# Substitutions in a nanobody against a Streptomyces anti-sigma B factor antagonist

The target is the anti-sigma B factor antagonist from Streptomyces.

Target sequence: MPSFDVHVSDLLERTVVTVTGELDFDTCPRVTRVTDAVHIRNRTLCLDLAGVPFLDASGLGLLQGLHRHTDAQGGLLLLSGLQAQPRRVLELTGTRTQFRVTTARLGTTAHLPPHHASP

Starting nanobody, numbered sequentially along the chain: QLQLVESGGGLVQPGGSLRLSCEASGFTFGNSLMGWYRQAPGKQRELVAYIATSGSTYYADSVKGRFTISRDNAKNTVYLQMNSLRPEDTAIYYCAKIDLLRGRPPPIYWGKGTPVTVSS

Modelled complex:
Amino acid sequence: MPSFDVHVSDLLERTVVTVTGELDFDTCPRVTRVTDAVHIRNRTLCLDLAGVPFLDASGLGLLQGLHRHTDAQGGLLLLSGLQAQPRRVLELTGTRTQFRVTTARLGTTAHLPPHHASP
Amino acid sequence: QLQLVESGGGLVQPGGSLRLSCEASGFTFGNSLMGWYRQAPGKQRELVAYIATSGSTYYADSVKGRFTISRDNAKNTVYLQMNSLRPEDTAIYYCAKIDLLRGRPPPIYWGKGTPVTVSS
Repeated sequence: MPSFDVHVSDLLERTVVTVTGELDFDTCPRVTRVTDAVHIRNRTLCLDLAGVPFLDASGLGLLQGLHRHTDAQGGLLLLSGLQAQPRRVLELTGTRTQFRVTTARLGTTAHLPPHHASP
Repeated sequence: QLQLVESGGGLVQPGGSLRLSCEASGFTFGNSLMGWYRQAPGKQRELVAYIATSGSTYYADSVKGRFTISRDNAKNTVYLQMNSLRPEDTAIYYCAKIDLLRGRPPPIYWGKGTPVTVSS
């Protein structure tokens, strides 16, 4: 079974939601459940898609819904790490310009936040 | 041999309606987006609407509330119902299929286009 994971990191000026796996009908609700719980209020929500090799129409709908949600709360949605397939879907559907997209990593070129150390 | 054949275009007065059809042949509807694009003279081709196999839809802001995309899988056909037409909707309308493939950028396939003219 392909693994799917959603992880939240709260930083001073932004919240980073990191997604690993495919964004489709079965997985998008797991992202929505997480993002609905994020405190946005004039902050940047970064959706890190570096681990997302594939999205379909459900995935695109998730991104559009999240954009509307963050905008309504005075926040900003930032997409990072777009791989070739997701980037092409945004381009072909004319939705690329609706999103702020970065090709740079989140502030530093270092790694993603480390895993928890075991006890 | 993939083919996308549009029909239903024509000349219509402002406020009128047209229904475009796109019949697809030579492939199975897998994990794809089907949709409509349009290109007015001297402008870039732009997305009008798309529909996924799941039935999920998207509309450009300029057509929301006026246009409806739908799909008949038994006939391999996608429809665009265009209501409350305006002169700025004048364009050649193209049916398109975007194959959502894992591991590579999706290819797009185009129909021949059907002209729509909205003029008083």

All structures and outcomes here are computational predictions, and none has been checked by experiment.

## Candidate 1: A52L

Following A52L, the complex is predicted to be less stable than with the starting design, which remains our template, the best design so far. In CDR2, A52 only grazes the target's A57. Leucine adds bulk there, but the variant cannot be placed reliably on the target, so the cause is unclear.

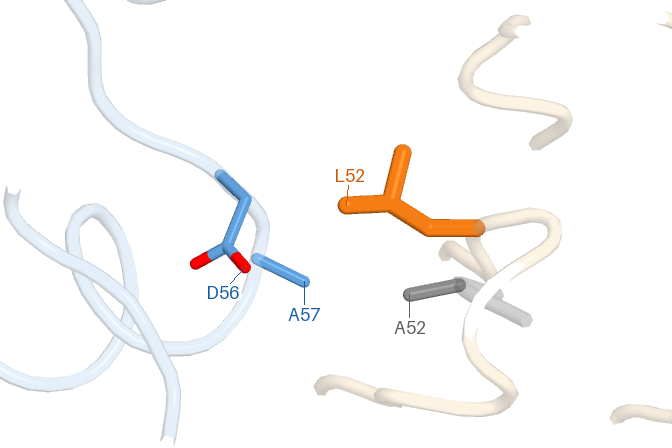
A52L beside target D56 and A57, with the old side chain gray, the new one orange and target residues blue. Dashes in these pictures mark polar contacts in a single prediction; the description keeps to bonds found in a majority of the models.

## Candidate 2: S56F/Y58N/R104E

With S56F/Y58N/R104E, the binder is expected to grip the target worse. In the template's CDR2, S56 has no lasting contact, while Y58 lies against target T95 and hydrogen-bonds to Q98. R104 in CDR3 brushes target Q85. The variant has no dependable binding mode, and no single substitution can be blamed.

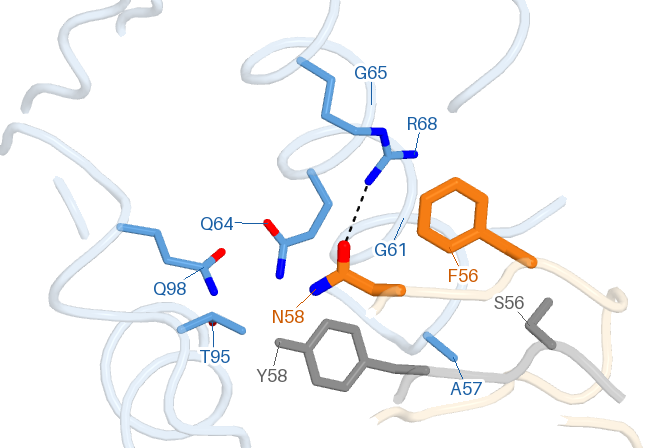
Y58N and S56F, with target residues including Q64, T95 and Q98.

## Candidate 3: I98L/R102Y/P105S

In the I98L/R102Y/P105S variant, predicted recognition is poorer than in the template. All three sit in CDR3, where I98 rests on target L92, P105 skims target R88, and R102 lies along target F54 and forms a salt bridge with E22. Tyrosine cannot keep that charge pairing, a plausible cost, though the variant's placement is too uncertain to tell.

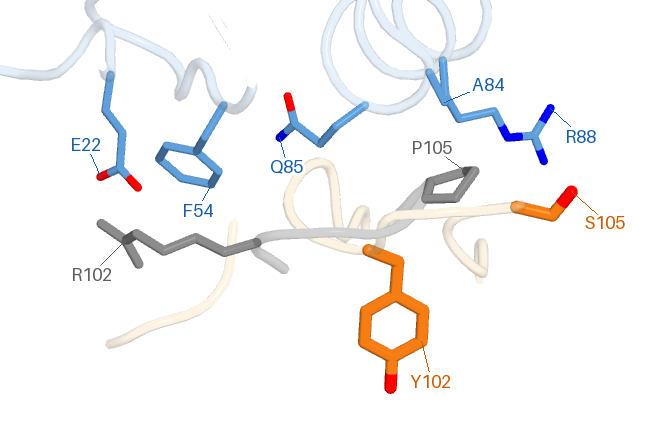
R102Y and P105S overlaid near target E22, F54 and R88.

## Candidate 4: I108V

Under I108V, computed affinity goes down. I108 in CDR3 just reaches target L92, and valine is one carbon smaller. No convincing arrangement of the complex emerges, so the contacts leave the loss unexplained.

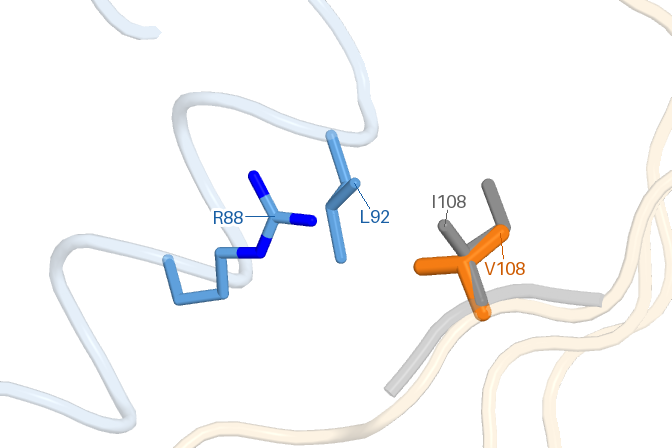
I108V beside target R88 and L92.

## Candidate 5: P107R

Following P107R, the modelled complex is far more stable, and this candidate becomes the template. P107 in CDR3 makes no consistent contact, and arginine only grazes target L92. The binder's neighboring P106 gains contact with target V89, while its Y50 and I98 lose their packing against target T93 and L92, respectively. These shifts hardly account for so large a gain. Perhaps removing a proline lets the loop settle more favorably.

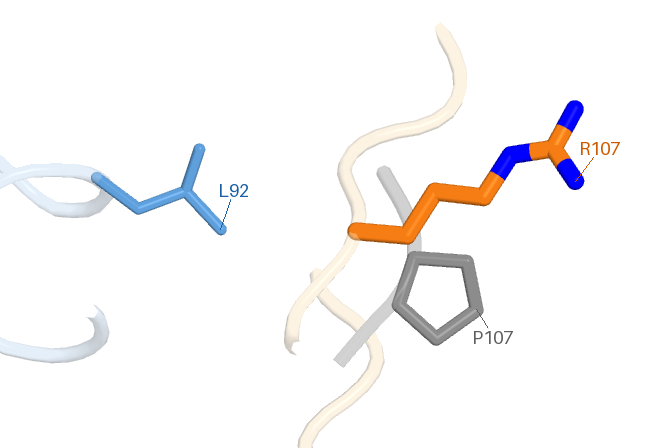
P107R overlaid beside target L92.

## Candidate 6: Y50F/L101R/R102W

With Y50F/L101R/R102W, the predicted grip is far worse. Position 50 in CDR2 still meets target L60, and position 101 in CDR3 still brushes target F54. The template's R102 forms salt bridges with both target E22 and D24; tryptophan keeps F54 and hydrogen-bonds to E22, but forfeits both bridges. The binder's K64 also approaches the like-charged target R68. Poorer electrostatics is a likely cause, though the substitutions are not separated.

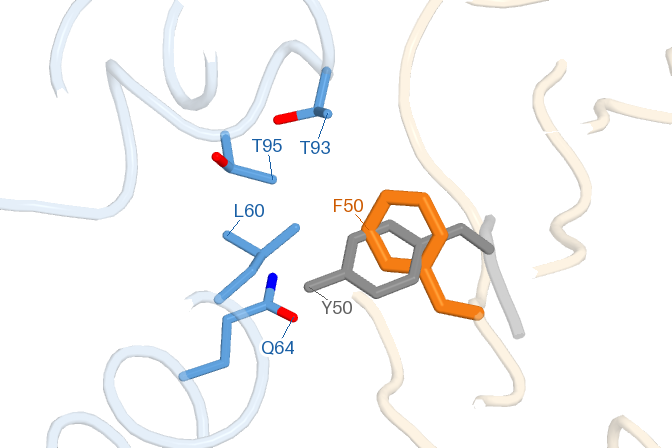
Y50F among target L60, Q64, T93 and T95.

## Candidate 7: P106A

In the P106A variant, computed recognition falls below the template's. This CDR3 proline nestles against Q85, R88 and V89 on a target helix, whereas alanine makes only glancing contact with R88, V89 and L92. The ring probably supplies both packing surface and a useful backbone restraint.

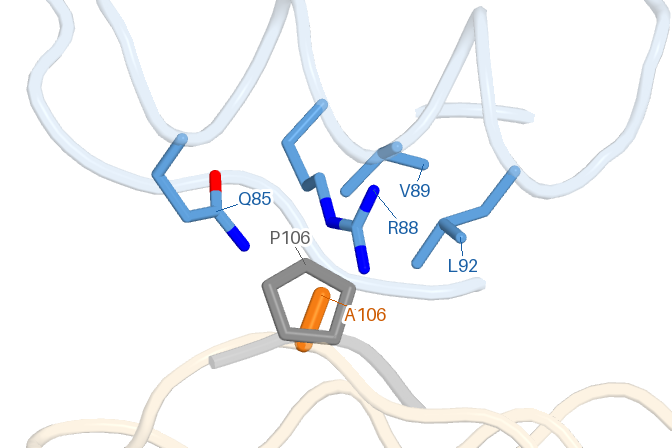
P106A against target Q85, R88, V89 and L92.

## Candidate 8: L100H

Under L100H, predicted affinity drops sharply. L100 in CDR3 sits against target D56 and V89, while the histidine variant finds no well-defined position on the target. A flat, polar ring may be a poor replacement for a branched hydrocarbon beside that valine.

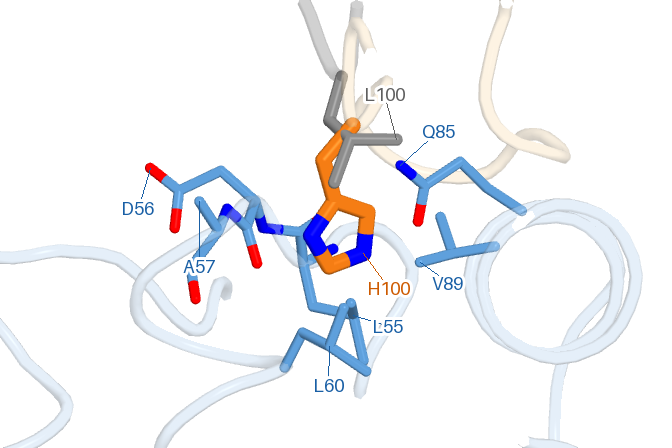
L100H overlaid among target residues including D56, A57 and V89.

## Candidate 9: A52L/Y58N/I108V

Following A52L/Y58N/I108V, the complex is predicted to be more stable, and all three join P107R in the template. In CDR2, L52 lightly touches target A57 and G61, where alanine had no persistent contact. N58 gives up tyrosine's packing on target T95 and Q98 but keeps the Q64 contact and the hydrogen bond to Q98, and the binder's Y50 picks up T95. V108 rests on target L92, as isoleucine did.

No one substitution can take the credit. A52L and I108V each lost alone on the starting design, and Y58N belonged to a losing set, so their value seems to depend on one another or on P107R.

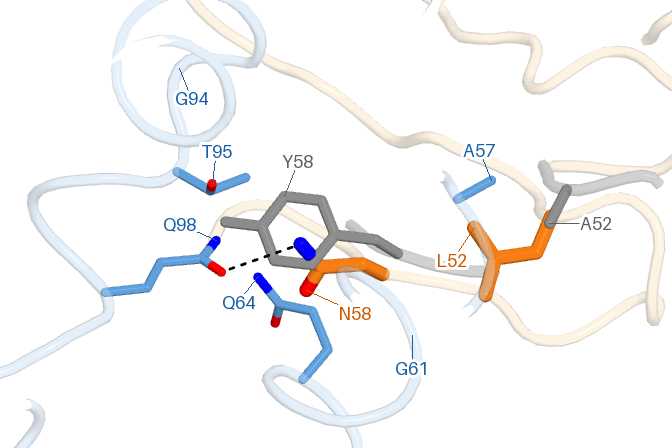
Y58N and A52L near target A57, G61, Q64, T95 and Q98.

## Candidate 10: R102P

With R102P, the binder is expected to hold the target less well. Proline keeps contact with target F54 but loses the salt bridges to E22 and D24. Contacts also reshuffle around target T93, and the binder's L100 loses target A57. Every replacement tried at 102 removes the charge and appears in a losing candidate, which suggests that these acidic loop residues favor a cation.

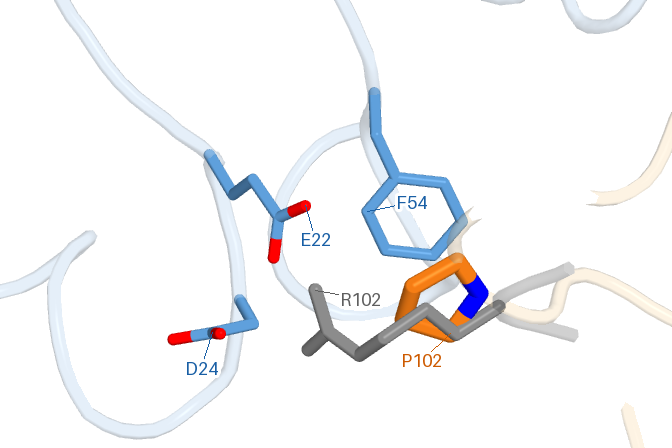
R102P beside target E22, D24 and F54.

## Candidate 11: N31S

In the N31S variant, predicted recognition is about equal to that of the template, which stays unchanged. Neither side chain at this CDR1 position engages the target consistently, which fits the neutral result.

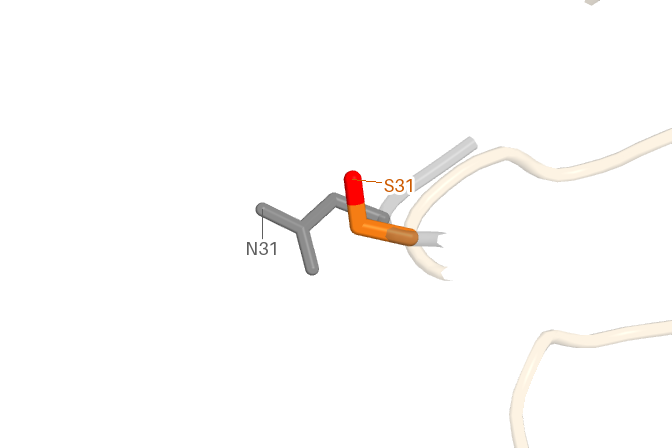
N31S, with no target residue near enough to draw.

## Candidate 12: G30S/S54D/P105E

Under G30S/S54D/P105E, computed affinity holds roughly steady, and the set is not carried forward. These positions, one in each CDR, have no sustained target contact before or after. The two added negative charges presumably face solvent.

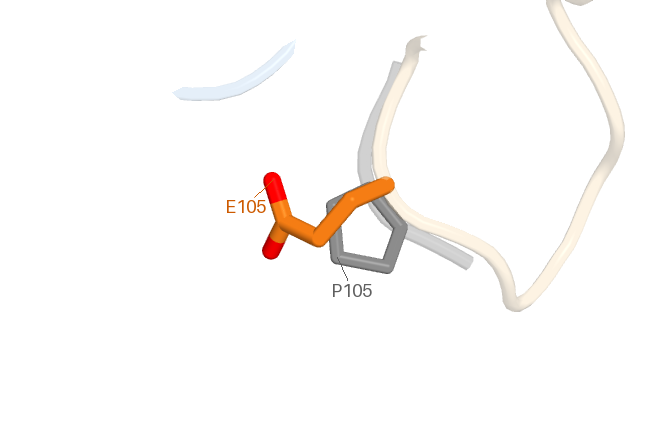
P105E, with no target residue within drawing range.

## Candidate 13: L100N

Following L100N, the modelled complex is far less stable. Leucine fits against target D56, A57 and V89. Asparagine instead meets target F54 and hydrogen-bonds to Q85 and the backbone of L55. Elsewhere, the binder's P106 gains target L92, and its N58 loses the bond to target Q98. Taken with L100H, this suggests that polar interactions do not repay the loss of leucine's nonpolar fit.

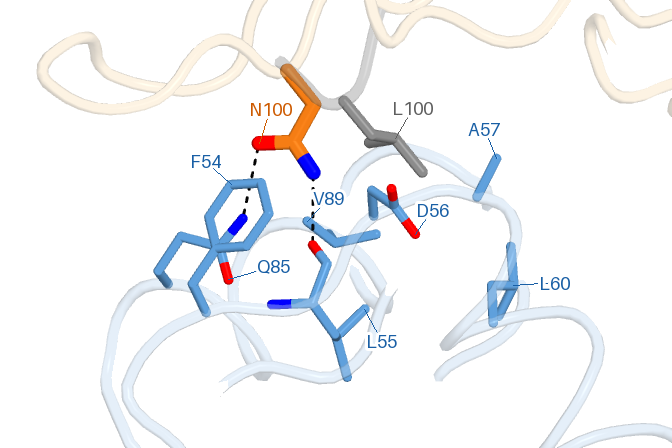
L100N among target residues including F54, L55, Q85 and V89.

## Candidate 14: Y50R/L52D/N58L

With Y50R/L52D/N58L, the predicted grip is much weaker. Arginine at 50 keeps target L60 and the hydrogen bond to Q64, but lacks tyrosine's packing against Q64 and T95. D52 loses the light touch on target A57 and G61, and L58 still meets target Q64 but cannot hydrogen-bond to Q98. Any of these CDR2 losses could contribute.

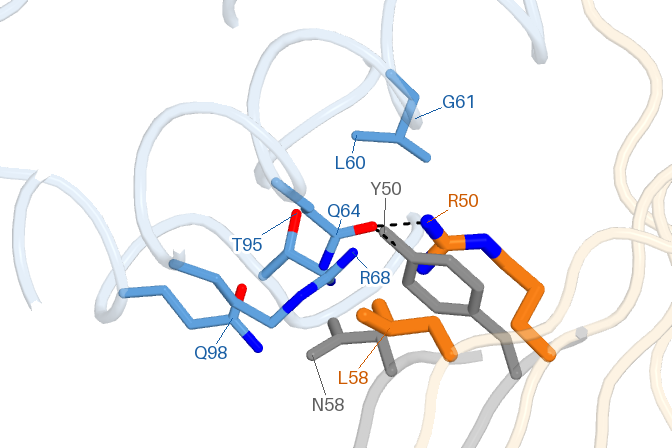
Y50R and N58L near target L60, Q64, T95 and Q98.

## Candidate 15: R104E

In the R104E variant, computed recognition roughly matches the template's, so arginine stays. Neither residue holds a contact with the target, which probably explains why CDR3 tolerates this charge reversal. The binder's L33 loses its packing on target A57 at no evident cost.

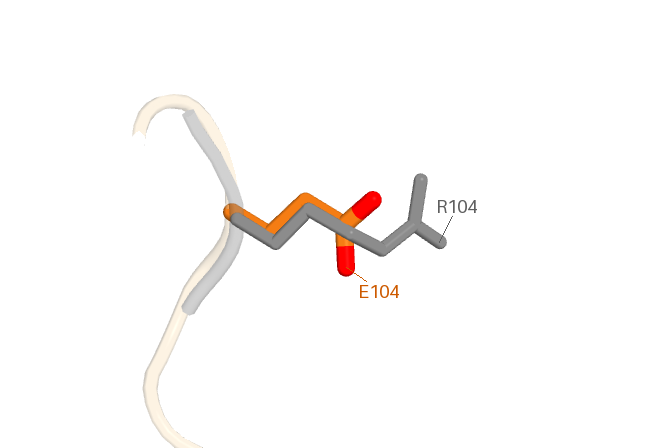
R104E, with no target residue close enough to show.

## Candidate 16: L52F

Under L52F, predicted affinity goes down. Phenylalanine presses against target A57 and G61, which leucine only skims, so more contact does not help here. The rigid ring may crowd this helix face, although the contacts alone do not establish that.

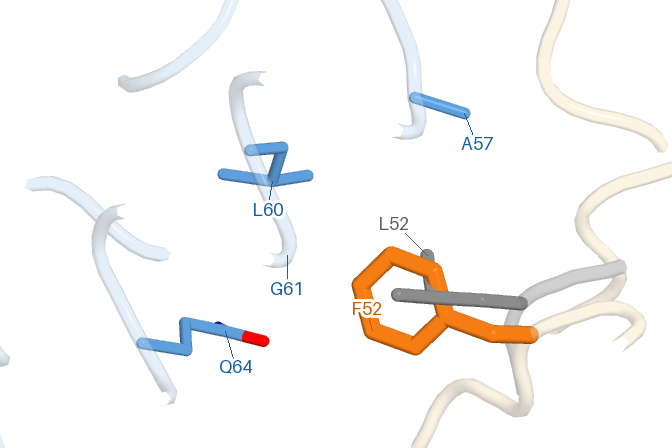
L52F against target A57, L60, G61 and Q64.

## The final design: A52L/Y58N/P107R/I108V

The best design is candidate 9. It is predicted to bind far better than the starting nanobody, with moderate confidence in the modelled interface.

Final sequence: QLQLVESGGGLVQPGGSLRLSCEASGFTFGNSLMGWYRQAPGKQRELVAYILTSGSTNYADSVKGRFTISRDNAKNTVYLQMNSLRPEDTAIYYCAKIDLLRGRPPRVYWGKGTPVTVSS

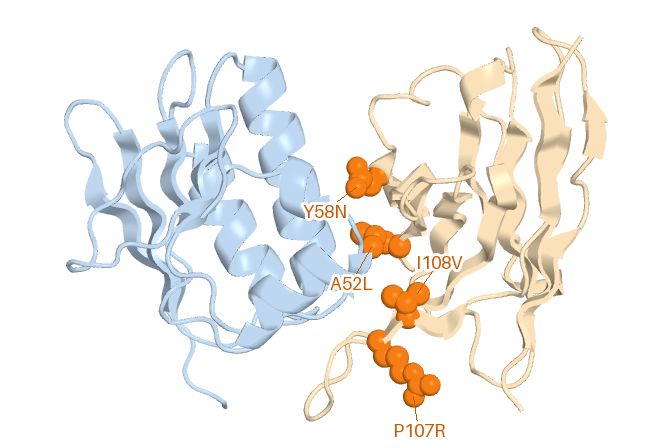
The final complex, with the target pale blue, the binder pale orange and the side chains changed from the start as orange spheres.

## What this target wants from a binder

In CDR3, the predictions favor a nonpolar leucine at 100 against target D56, A57 and V89, a positive arginine at 102 for target E22 and D24, and proline at 106 against the target helix bearing Q85, R88 and V89. Arginine in place of proline at 107 gives the largest gain despite little direct contact.

In CDR2, they favor tyrosine at 50 across target L60, Q64 and T95, with a hydrogen-bonding side chain at 58 for target Q98. The binder's L52, N58 and V108 are supported only as a set, alongside R107. Its L33 meets target A57, and its I98 and framework Y37 meet target T93, but none of these three is tested alone.

The predictions disfavor polar residues at 100, losing the charge at 102, trimming 106 to alanine and enlarging 52 to phenylalanine. In the final template, the substitutions tried at 30, 31, 54, 104 and 105 make little difference.